Researcher: How does an antibody grip a largely helical patch of cytochrome c, where greasy methionine and isoleucine side chains lie among charged and polar ones?

The target sequence is: MRRNKTARGQRGLAALFLLTALSLSVEANAQAGREKAAQCFTCHGADGIAKTPDAPNLAGQNEAYLVKAINDYKSGARKHEIMAMMTRNLSAAEIGQLAAYYSRIEIVVKVP

The starting antibody Fv is: VH: QVQLVQSGAEVKKPGASVKVSCKGSKYTFTSFSMHWVRQAPGQRLEWIGEIDTKNGKTKYNQKFKGRVTLTVDISASTAYMELSSLRSEDTAVYYCARSIRIAAVELDIWGQGTLVTVSS VL: DVVMTQSPLSLPVTPGEPASISCRSSQSLLDEGGVNYLNWYLQKPGQSPQLLIYGASFRFSGVPDRFSGSGSGTDFTLKISRVEAEDVGVYYCMQDLGLPYTFGQGTKVEIK

Modelled complex:
Amino acid sequence: MRRNKTARGQRGLAALFLLTALSLSVEANAQAGREKAAQCFTCHGADGIAKTPDAPNLAGQNEAYLVKAINDYKSGARKHEIMAMMTRNLSAAEIGQLAAYYSRIEIVVKVP
Amino acid sequence: QVQLVQSGAEVKKPGASVKVSCKGSKYTFTSFSMHWVRQAPGQRLEWIGEIDTKNGKTKYNQKFKGRVTLTVDISASTAYMELSSLRSEDTAVYYCARSIRIAAVELDIWGQGTLVTVSS
Amino acid sequence: DVVMTQSPLSLPVTPGEPASISCRSSQSLLDEGGVNYLNWYLQKPGQSPQLLIYGASFRFSGVPDRFSGSGSGTDFTLKISRVEAEDVGVYYCMQDLGLPYTFGQGTKVEIK
Repeated sequence: MRRNKTARGQRGLAALFLLTALSLSVEANAQAGREKAAQCFTCHGADGIAKTPDAPNLAGQNEAYLVKAINDYKSGARKHEIMAMMTRNLSAAEIGQLAAYYSRIEIVVKVP
Repeated sequence: QVQLVQSGAEVKKPGASVKVSCKGSKYTFTSFSMHWVRQAPGQRLEWIGEIDTKNGKTKYNQKFKGRVTLTVDISASTAYMELSSLRSEDTAVYYCARSIRIAAVELDIWGQGTLVTVSS
Repeated sequence: DVVMTQSPLSLPVTPGEPASISCRSSQSLLDEGGVNYLNWYLQKPGQSPQLLIYGASFRFSGVPDRFSGSGSGTDFTLKISRVEAEDVGVYYCMQDLGLPYTFGQGTKVEIK
């Protein structure tokens, strides 16, 4: 009974391709998130620290909350003139990318 | 719907001053900064300055050497640009345009323009 | 002052064909946060300017998707994928990174 060396190599190569394909997909999605978030940076900061007194910090906010908040501005359920303009043309995929970008910013807190 | 309506055309002599008004309507006036931009005949657009409509803080193009004063009347939703010591090269169409606060200069709504003619 | 240089200054186009406008700045417009402080405006004949693109590549609300912006640092491009008769006018790039904010010379697009 011959052992099939190709079958073991194919399983190992298939697992390696799946791992590398998943890694490349995650990296591409993270870059797409940052590129989409750049439209937010002038008010909310690239680091999620607001640059204007009217804008909240976004760094480290909960991802599900950010998705809801963006959708609420887009739908008009939450009122804000500028955020309604900024969110009007966002797709669900883009909203997810923006929320992922900001929620994953690590923050360090100094308590008094 | 959202509008910026400017005061009418002006004819001035050299050395005079002009004050152009810009009334905002159908939006929250203090949510947007106000900018002033001019265009001389056949020339590019030239940024004059900005005013934070909430606190009145200004930034100016130094080319105007202190000849420009920007003000707001929040209760009237109106911005003003005053240009003094007028010269013939100040002949231009003057625009007001709003922007999203101080951090971004995205001039999304513009006034219709005010022609200022300076001639002797 | 940051000098903005557009090319070409005059662009006769055939309706339905693509158009491309270059804008070059004398200093980088890319900040530490990855934002390009470059905007595009169209001034149609007899009208006030209107915003097309902000942050080099973000289409303003209501602007048709045949308009696209690209570039980074000192070199930027506005593209119109299929020119329509309503697209005639003068196109300006503008930098909003440093005072005084400055515009390009304009590119006059007209139907030939």

Modeller: Every structure and binding effect we discuss is computed, not measured. Binder residues carry H: or L: for the heavy or light chain, and target residues have no prefix. Numbering runs sequentially along each chain, without an antibody scheme. Each design is made from, and compared with, the best so far, called the reference.

Researcher: H:Phe32, in CDR-H1, rests against Glu81 and Ile82. With H:F32N, is binding tightened or loosened?

Modeller: Greatly loosened, by the prediction, so the start remains the reference. No reliable pose emerges. A small polar amide is probably a poor substitute for a ring covering hydrophobic Ile82.

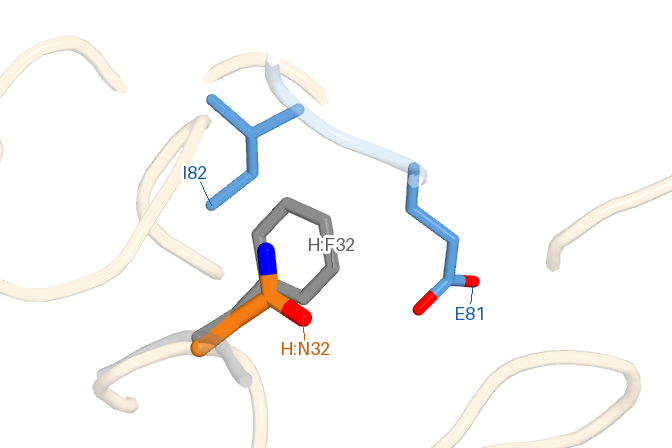
H:F32N is laid onto the reference pose by Glu81 and Ile82, with the old side chain gray, the new one orange and target residues blue. Each close-up shows one of several predicted models, with close polar atoms joined by dashes; only those that persist from model to model count as bonds in the text.

Researcher: The framework residue L:Tyr54 lies against Met86. Is the L:Y54H variant predicted to be the better binder?

Modeller: No, predicted worse, and tyrosine stays. The variant's placement is uncertain, but a smaller, more polar ring may cover the methionine less well.

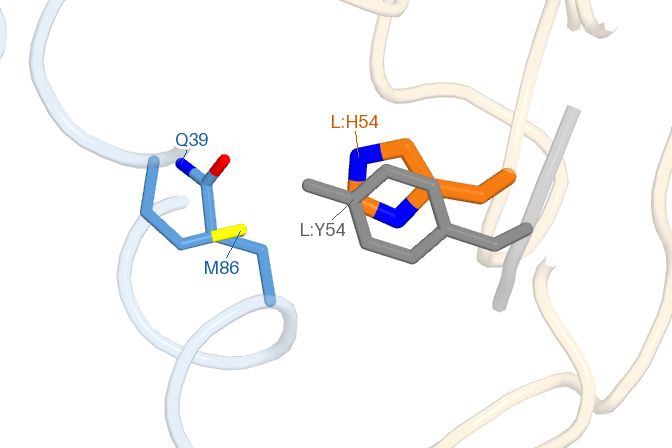
L:Y54H is shown with Gln39 and Met86.

Researcher: L:Gly33, in CDR-L1, only grazes Arg34, Phe41 and Ala46. How would you characterise the impact of L:G33D on the bound state?

Modeller: The modelled bound state is strongly stabilised, and this becomes the reference. L:Asp33 makes a backbone hydrogen bond with Arg34, sits against Ala46 and forms a salt bridge with Lys51. Offering that lysine an opposite charge likely supplies part of the gain.

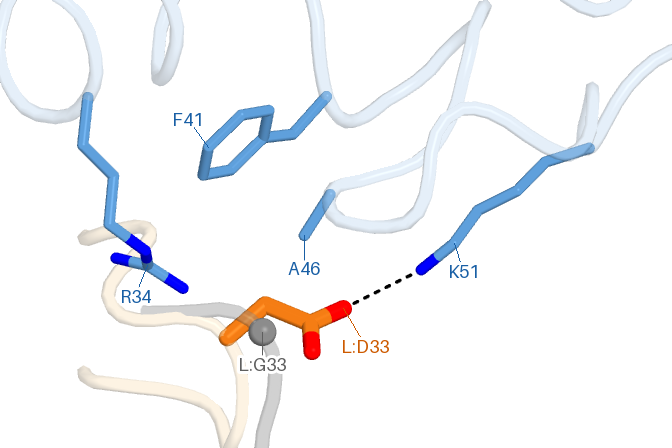
L:G33D is shown with Arg34, Phe41, Ala46 and Lys51.

Researcher: H:Glu106 in CDR-H3 has no steady contact, L:Val35 in CDR-L1 touches Phe41, and L:Ser61 in CDR-L2 hydrogen-bonds to Arg88. Do H:E106F, L:V35Y and L:S61M together tighten or loosen binding?

Modeller: They tighten it, as computed, and all are carried forward. H:Phe106 reaches Met86, L:Tyr35 covers Ala38 and Thr42, and L:Met61 lies along Met85 and Arg88, although L:Tyr37 loses Thr42. Burying more nonpolar surface plausibly helps, but no single mutation can take the credit.

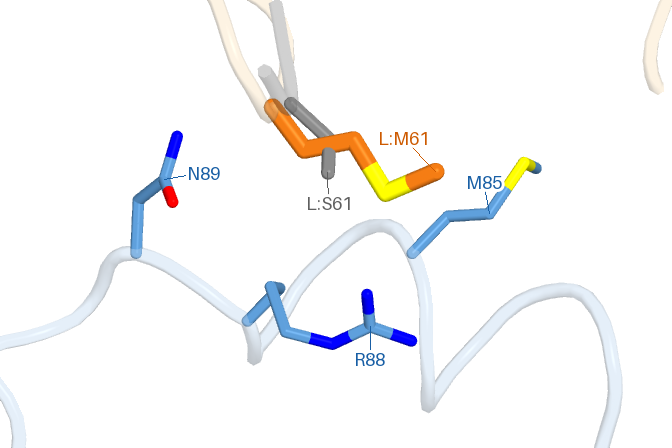
L:S61M is shown with Met85, Arg88 and Asn89.

Researcher: L:Asp33 now touches Arg34, Phe41 and Ala46 and pairs with Lys51. Is L:D33Y predicted to bind better?

Modeller: No, predicted worse, so aspartate stays. Tyrosine keeps the backbone bond to Arg34 and the packing against Phe41 and Ala46, but the salt bridge goes. That points to the charge itself as useful.

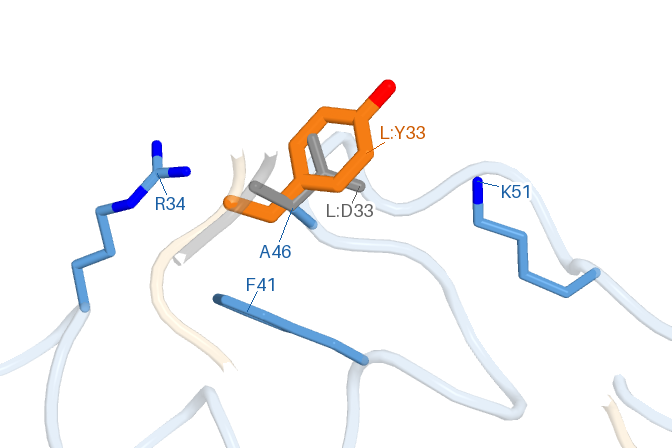
L:D33Y is shown with Arg34, Phe41, Ala46 and Lys51.

Researcher: H:Phe32 now contacts Ile82 and Met85, L:Asp33 holds Lys51, and L:Phe58 in CDR-L2 covers Ala38 and Gln39. What do H:F32K, L:D33W and L:F58N do to the bound state?

Modeller: It is predicted to be severely destabilised, and the reference stands. There is no trustworthy pose to inspect. Losing either phenylalanine or the salt bridge could contribute, and their shares cannot be separated.

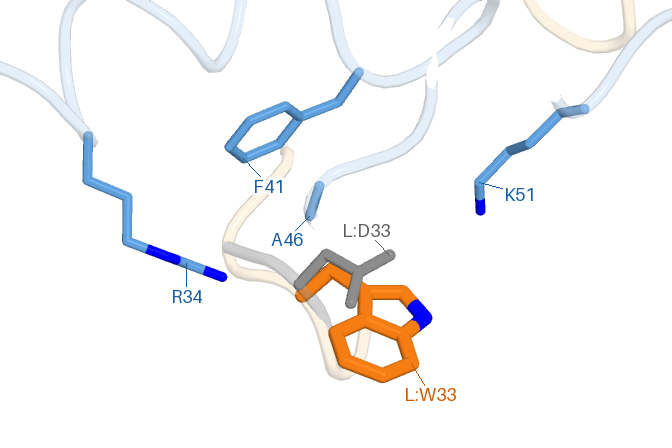
L:D33W is laid onto the reference pose by Arg34, Phe41, Ala46 and Lys51.

Researcher: H:Ser31, in CDR-H1, just brushes Glu81 and Ile82. With H:S31L, is binding tightened or loosened?

Modeller: Seemingly neither, in the prediction, so serine stays. Leucine leans on Glu81, and L:Phe58 picks up Lys36. Nonpolar contact with such flexible, charged side chains may be worth little.

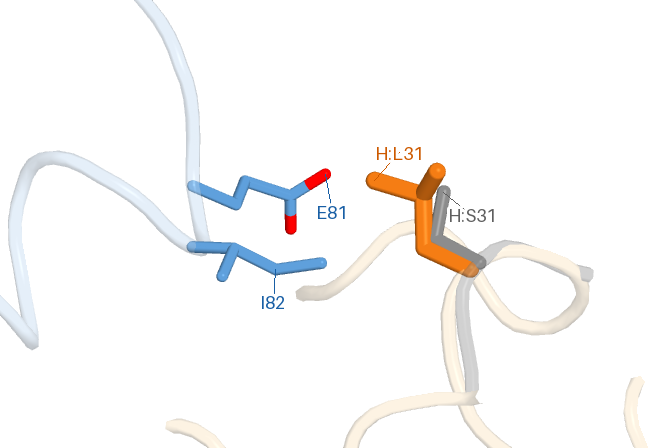
H:S31L is shown with Glu81 and Ile82.

Researcher: H:Ile102 in CDR-H3 meets Cys43 and Thr52, L:Tyr35 meets Ala38 and Thr42, and L:Met61 meets Met85 and Arg88. Is a design with H:I102G, L:Y35F and L:M61S predicted to be better?

Modeller: No, predicted comparable, and it is not adopted. Glycine only skims Thr42 and Thr52, while L:Phe35 keeps the tyrosine's contacts. L:Ser61 touches and hydrogen-bonds to Arg88, but both this position and H:Phe32 lose Met85. Gains and losses could be cancelling.

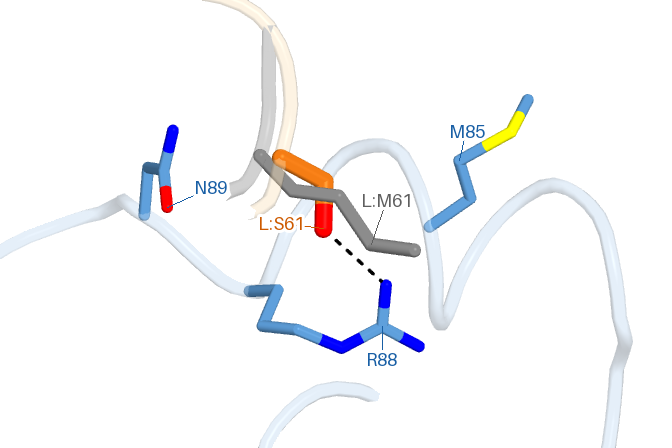
L:M61S is shown with Met85, Arg88 and Asn89.

Researcher: L:F58S removes the ring lying over Ala38 and Gln39. How does it affect the bound state?

Modeller: The computed complex is greatly destabilised, so phenylalanine stays. Serine still touches Gln39, and both it and L:Tyr54 gain hydrogen bonds there, but its contact with Ala38 is gone and H:Ile102 leaves Thr52. Hydrogen bonds must compete with water, and these apparently cannot repay the lost packing.

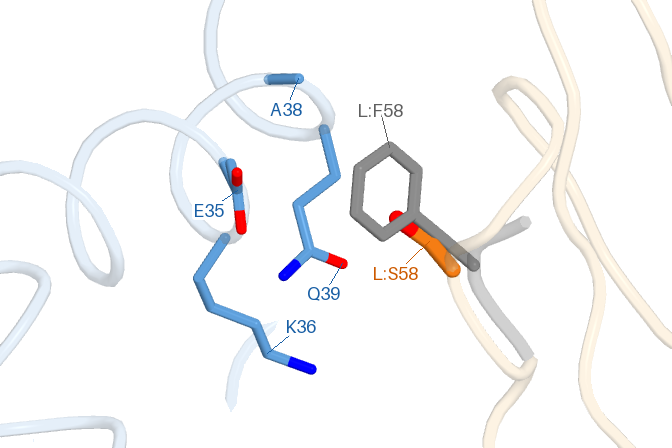
L:F58S is shown with Glu35, Lys36, Ala38 and Gln39.

Researcher: L:F58R puts a long, charged side chain in place of that same ring on Ala38 and Gln39. Is binding tightened or loosened?

Modeller: Much loosened, as modelled, and the reference is unchanged. The pose is too uncertain to read. Taken with serine, this suggests the spot needs a flat, nonpolar face more than mere size.

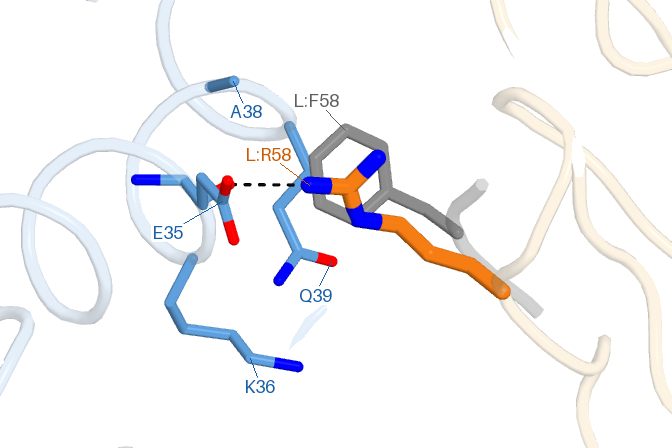
L:F58R is shown with Glu35, Lys36, Ala38 and Gln39.

Researcher: H:Ser31 brushes Glu81 and Ile82, H:Lys54 in CDR-H2 hardly reaches the target's Asp54, and H:Phe106 rests on Met86. Do H:S31Y, H:K54N and H:F106S give a better predicted binder?

Modeller: No, a comparable one, and none is kept. H:Tyr31 settles against Ile82, H:Asn54 and H:Ser106 have no lasting contact, and H:Ile100 loses Met85. The new ring may offset the lost one, or each change may matter little.

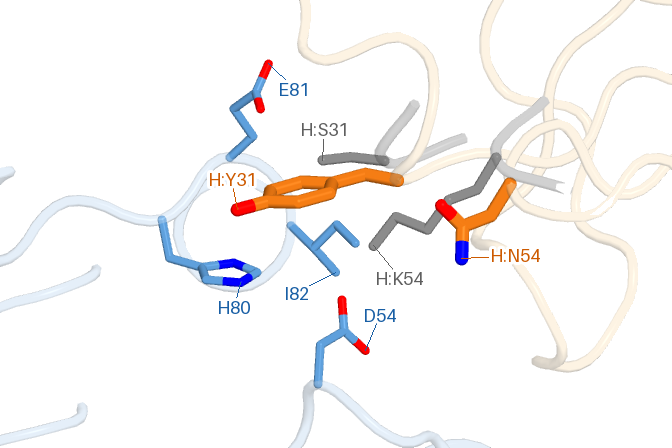
H:S31Y and H:K54N are shown with the target's Asp54, His80, Glu81 and Ile82.

Researcher: H:Tyr27, in CDR-H1, makes only glancing contact with Glu81. What is the impact of H:Y27W on the bound state?

Modeller: It is essentially unaltered in the prediction, so tyrosine stays. Tryptophan is just as marginal against Glu81, and presumably its extra surface goes unused.

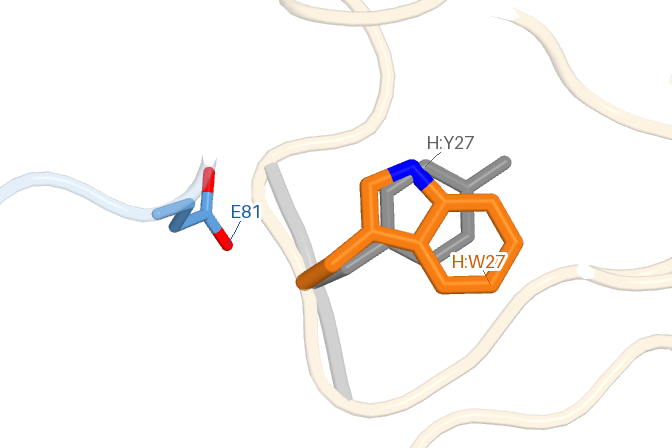
H:Y27W is shown with Glu81.

Researcher: H:Ile102 sits against Cys43 and Thr52. With H:I102G alone, is binding tightened or loosened?

Modeller: Tightened, by the prediction, and this becomes the reference. Glycine scarcely meets Thr42 and Thr52, and H:Phe32 loses Met85. However, H:Ala103 and L:Tyr37 now press on Thr42, and H:Ala104 gains a backbone hydrogen bond to it. Removing a branched side chain probably lets the loop settle closer. The accompanying light-chain mutations may have masked this benefit earlier.

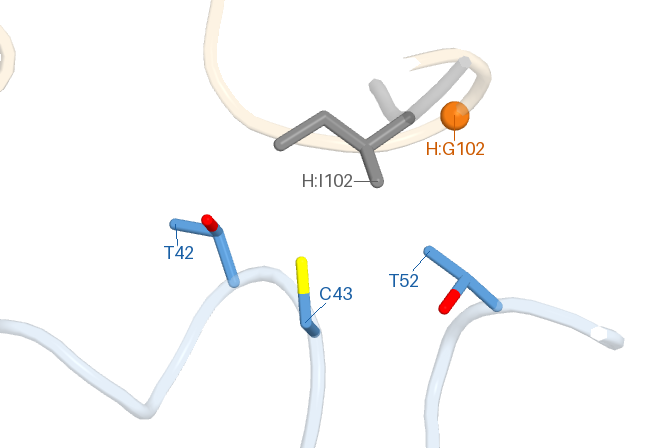
H:I102G is shown with Thr42, Cys43 and Thr52.

Researcher: H:Phe106 contacts Met86, L:Tyr35 covers Ala38 and Thr42, and L:Arg59 in CDR-L2 has a backbone hydrogen bond with Asn89. How do H:F106I, L:Y35K and L:R59N affect the bound state?

Modeller: They sharply destabilise the modelled complex, and the reference holds. Isoleucine has no steady partner, lysine only grazes Ala38, Phe41 and Thr42, and asparagine hardly reaches Asn89. L:Tyr54 gains a hydrogen bond to Gln39, but Thr42 loses its H:Ala103 packing and H:Ala104 bond. The damage may well be shared among the mutations.

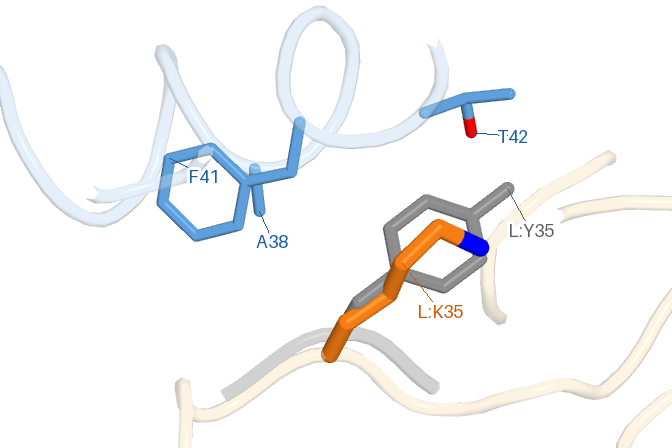
L:Y35K is shown with Ala38, Phe41 and Thr42.

Researcher: H:F106M alone replaces the ring on Met86. Is that variant predicted to be the better binder?

Modeller: No, predicted comparable, so phenylalanine stays. Methionine also nestles against Met86, suggesting that a flexible nonpolar chain with enough reach serves as well as a ring.

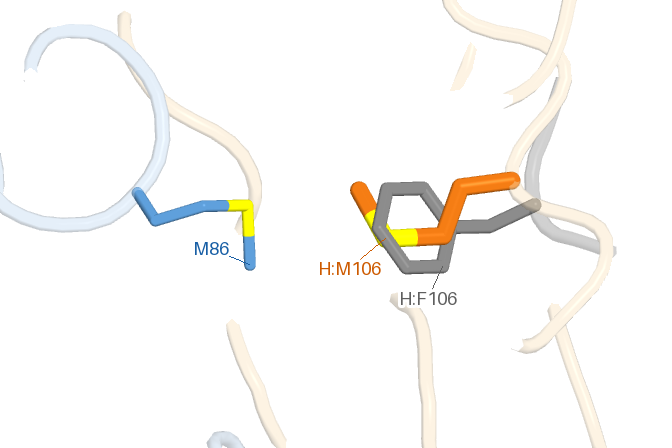
H:F106M is shown with Met86.

Researcher: H:Ile100 in CDR-H3 contacts Ile82 and Met85, H:Phe106 touches Met86, and L:Arg59 bonds to Asn89. Do H:I100Y, H:F106Y and L:R59Y tighten or loosen binding?

Modeller: They are expected to loosen it greatly, and none is kept. H:Tyr100 meets His80 and Ile82 but not Met85, H:Tyr106 retains Met86, and L:Tyr59 merely brushes Asn89. H:Phe32 also loses Ile82, and H:Ala104 its bond to Thr42. Added bulk may displace neighbours, though no one tyrosine can be blamed.

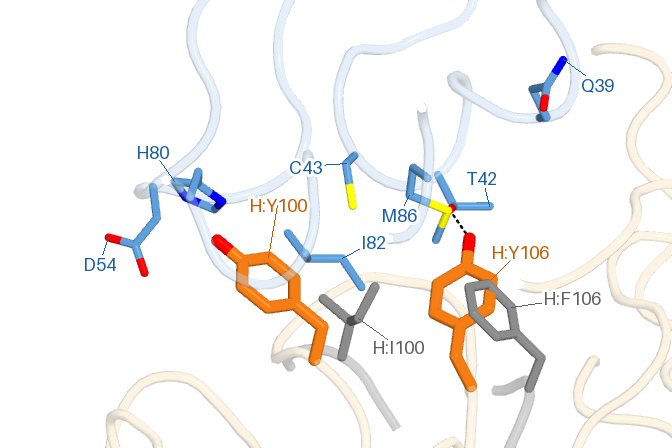
H:I100Y and H:F106Y are shown with target residues including Thr42, His80, Ile82 and Met86.

Researcher: L:Tyr35 lies across Ala38 and Thr42. How would you characterise the impact of L:Y35S?

Modeller: The predicted bound state is destabilised, so tyrosine stays. Serine only skims Ala38 and Phe41, while L:Asp33 loses Ala46 and L:Tyr37 loses Thr42. The ring seems both to cover the helix and to support its own loop.

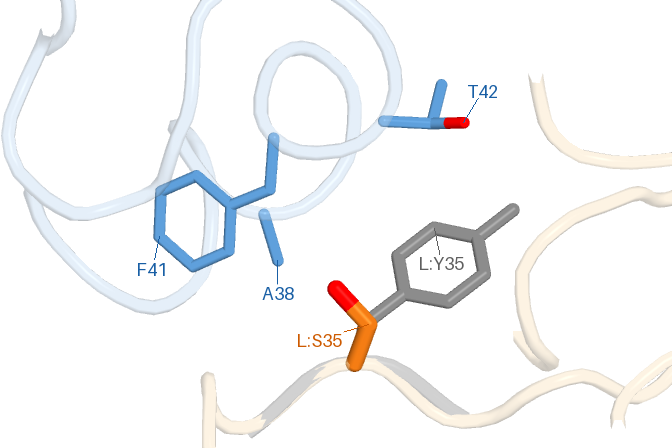
L:Y35S is shown with Ala38, Phe41 and Thr42.

Researcher: Which design ranks best overall?

Modeller: The one carrying H:I102G, H:E106F, L:G33D, L:V35Y and L:S61M. It is predicted to bind far better than the start, with a confidently modelled interface.

Its sequence is: VH: QVQLVQSGAEVKKPGASVKVSCKGSKYTFTSFSMHWVRQAPGQRLEWIGEIDTKNGKTKYNQKFKGRVTLTVDISASTAYMELSSLRSEDTAVYYCARSIRGAAVFLDIWGQGTLVTVSS VL: DVVMTQSPLSLPVTPGEPASISCRSSQSLLDEDGYNYLNWYLQKPGQSPQLLIYGASFRFMGVPDRFSGSGSGTDFTLKISRVEAEDVGVYYCMQDLGLPYTFGQGTKVEIK

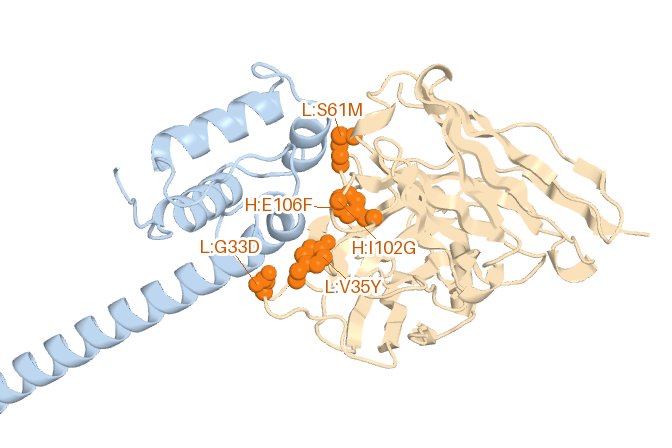
The whole final complex shows the target in pale blue and the binder in pale orange, with side chains that differ from the start as orange spheres.

Researcher: What does this target want from a binder?

Modeller: The predictions favour nonpolar cover for its helices, with aromatic rings at H:32 against Ile82, L:54 against Met86, L:58 over Ala38 and Gln39, and L:35 over Ala38 and Thr42. They also favour aspartate at L:33 facing Lys51, and glycine at H:102, which appears to let CDR-H3 close on Thr42. Phenylalanine and methionine serve alike at H:106. H:Ile100 and L:Met61 cover Met85, and L:Arg59 bonds to Asn89, though these positions change only in combinations.

Larger side chains at the rim, at H:27 or H:31, bring no evident predicted gain. The predictions argue against giving up the salt bridge, crowding several tyrosines in at once, or trading the rings at H:32, L:35, L:54 and L:58 for smaller polar or charged side chains, even when new hydrogen bonds form.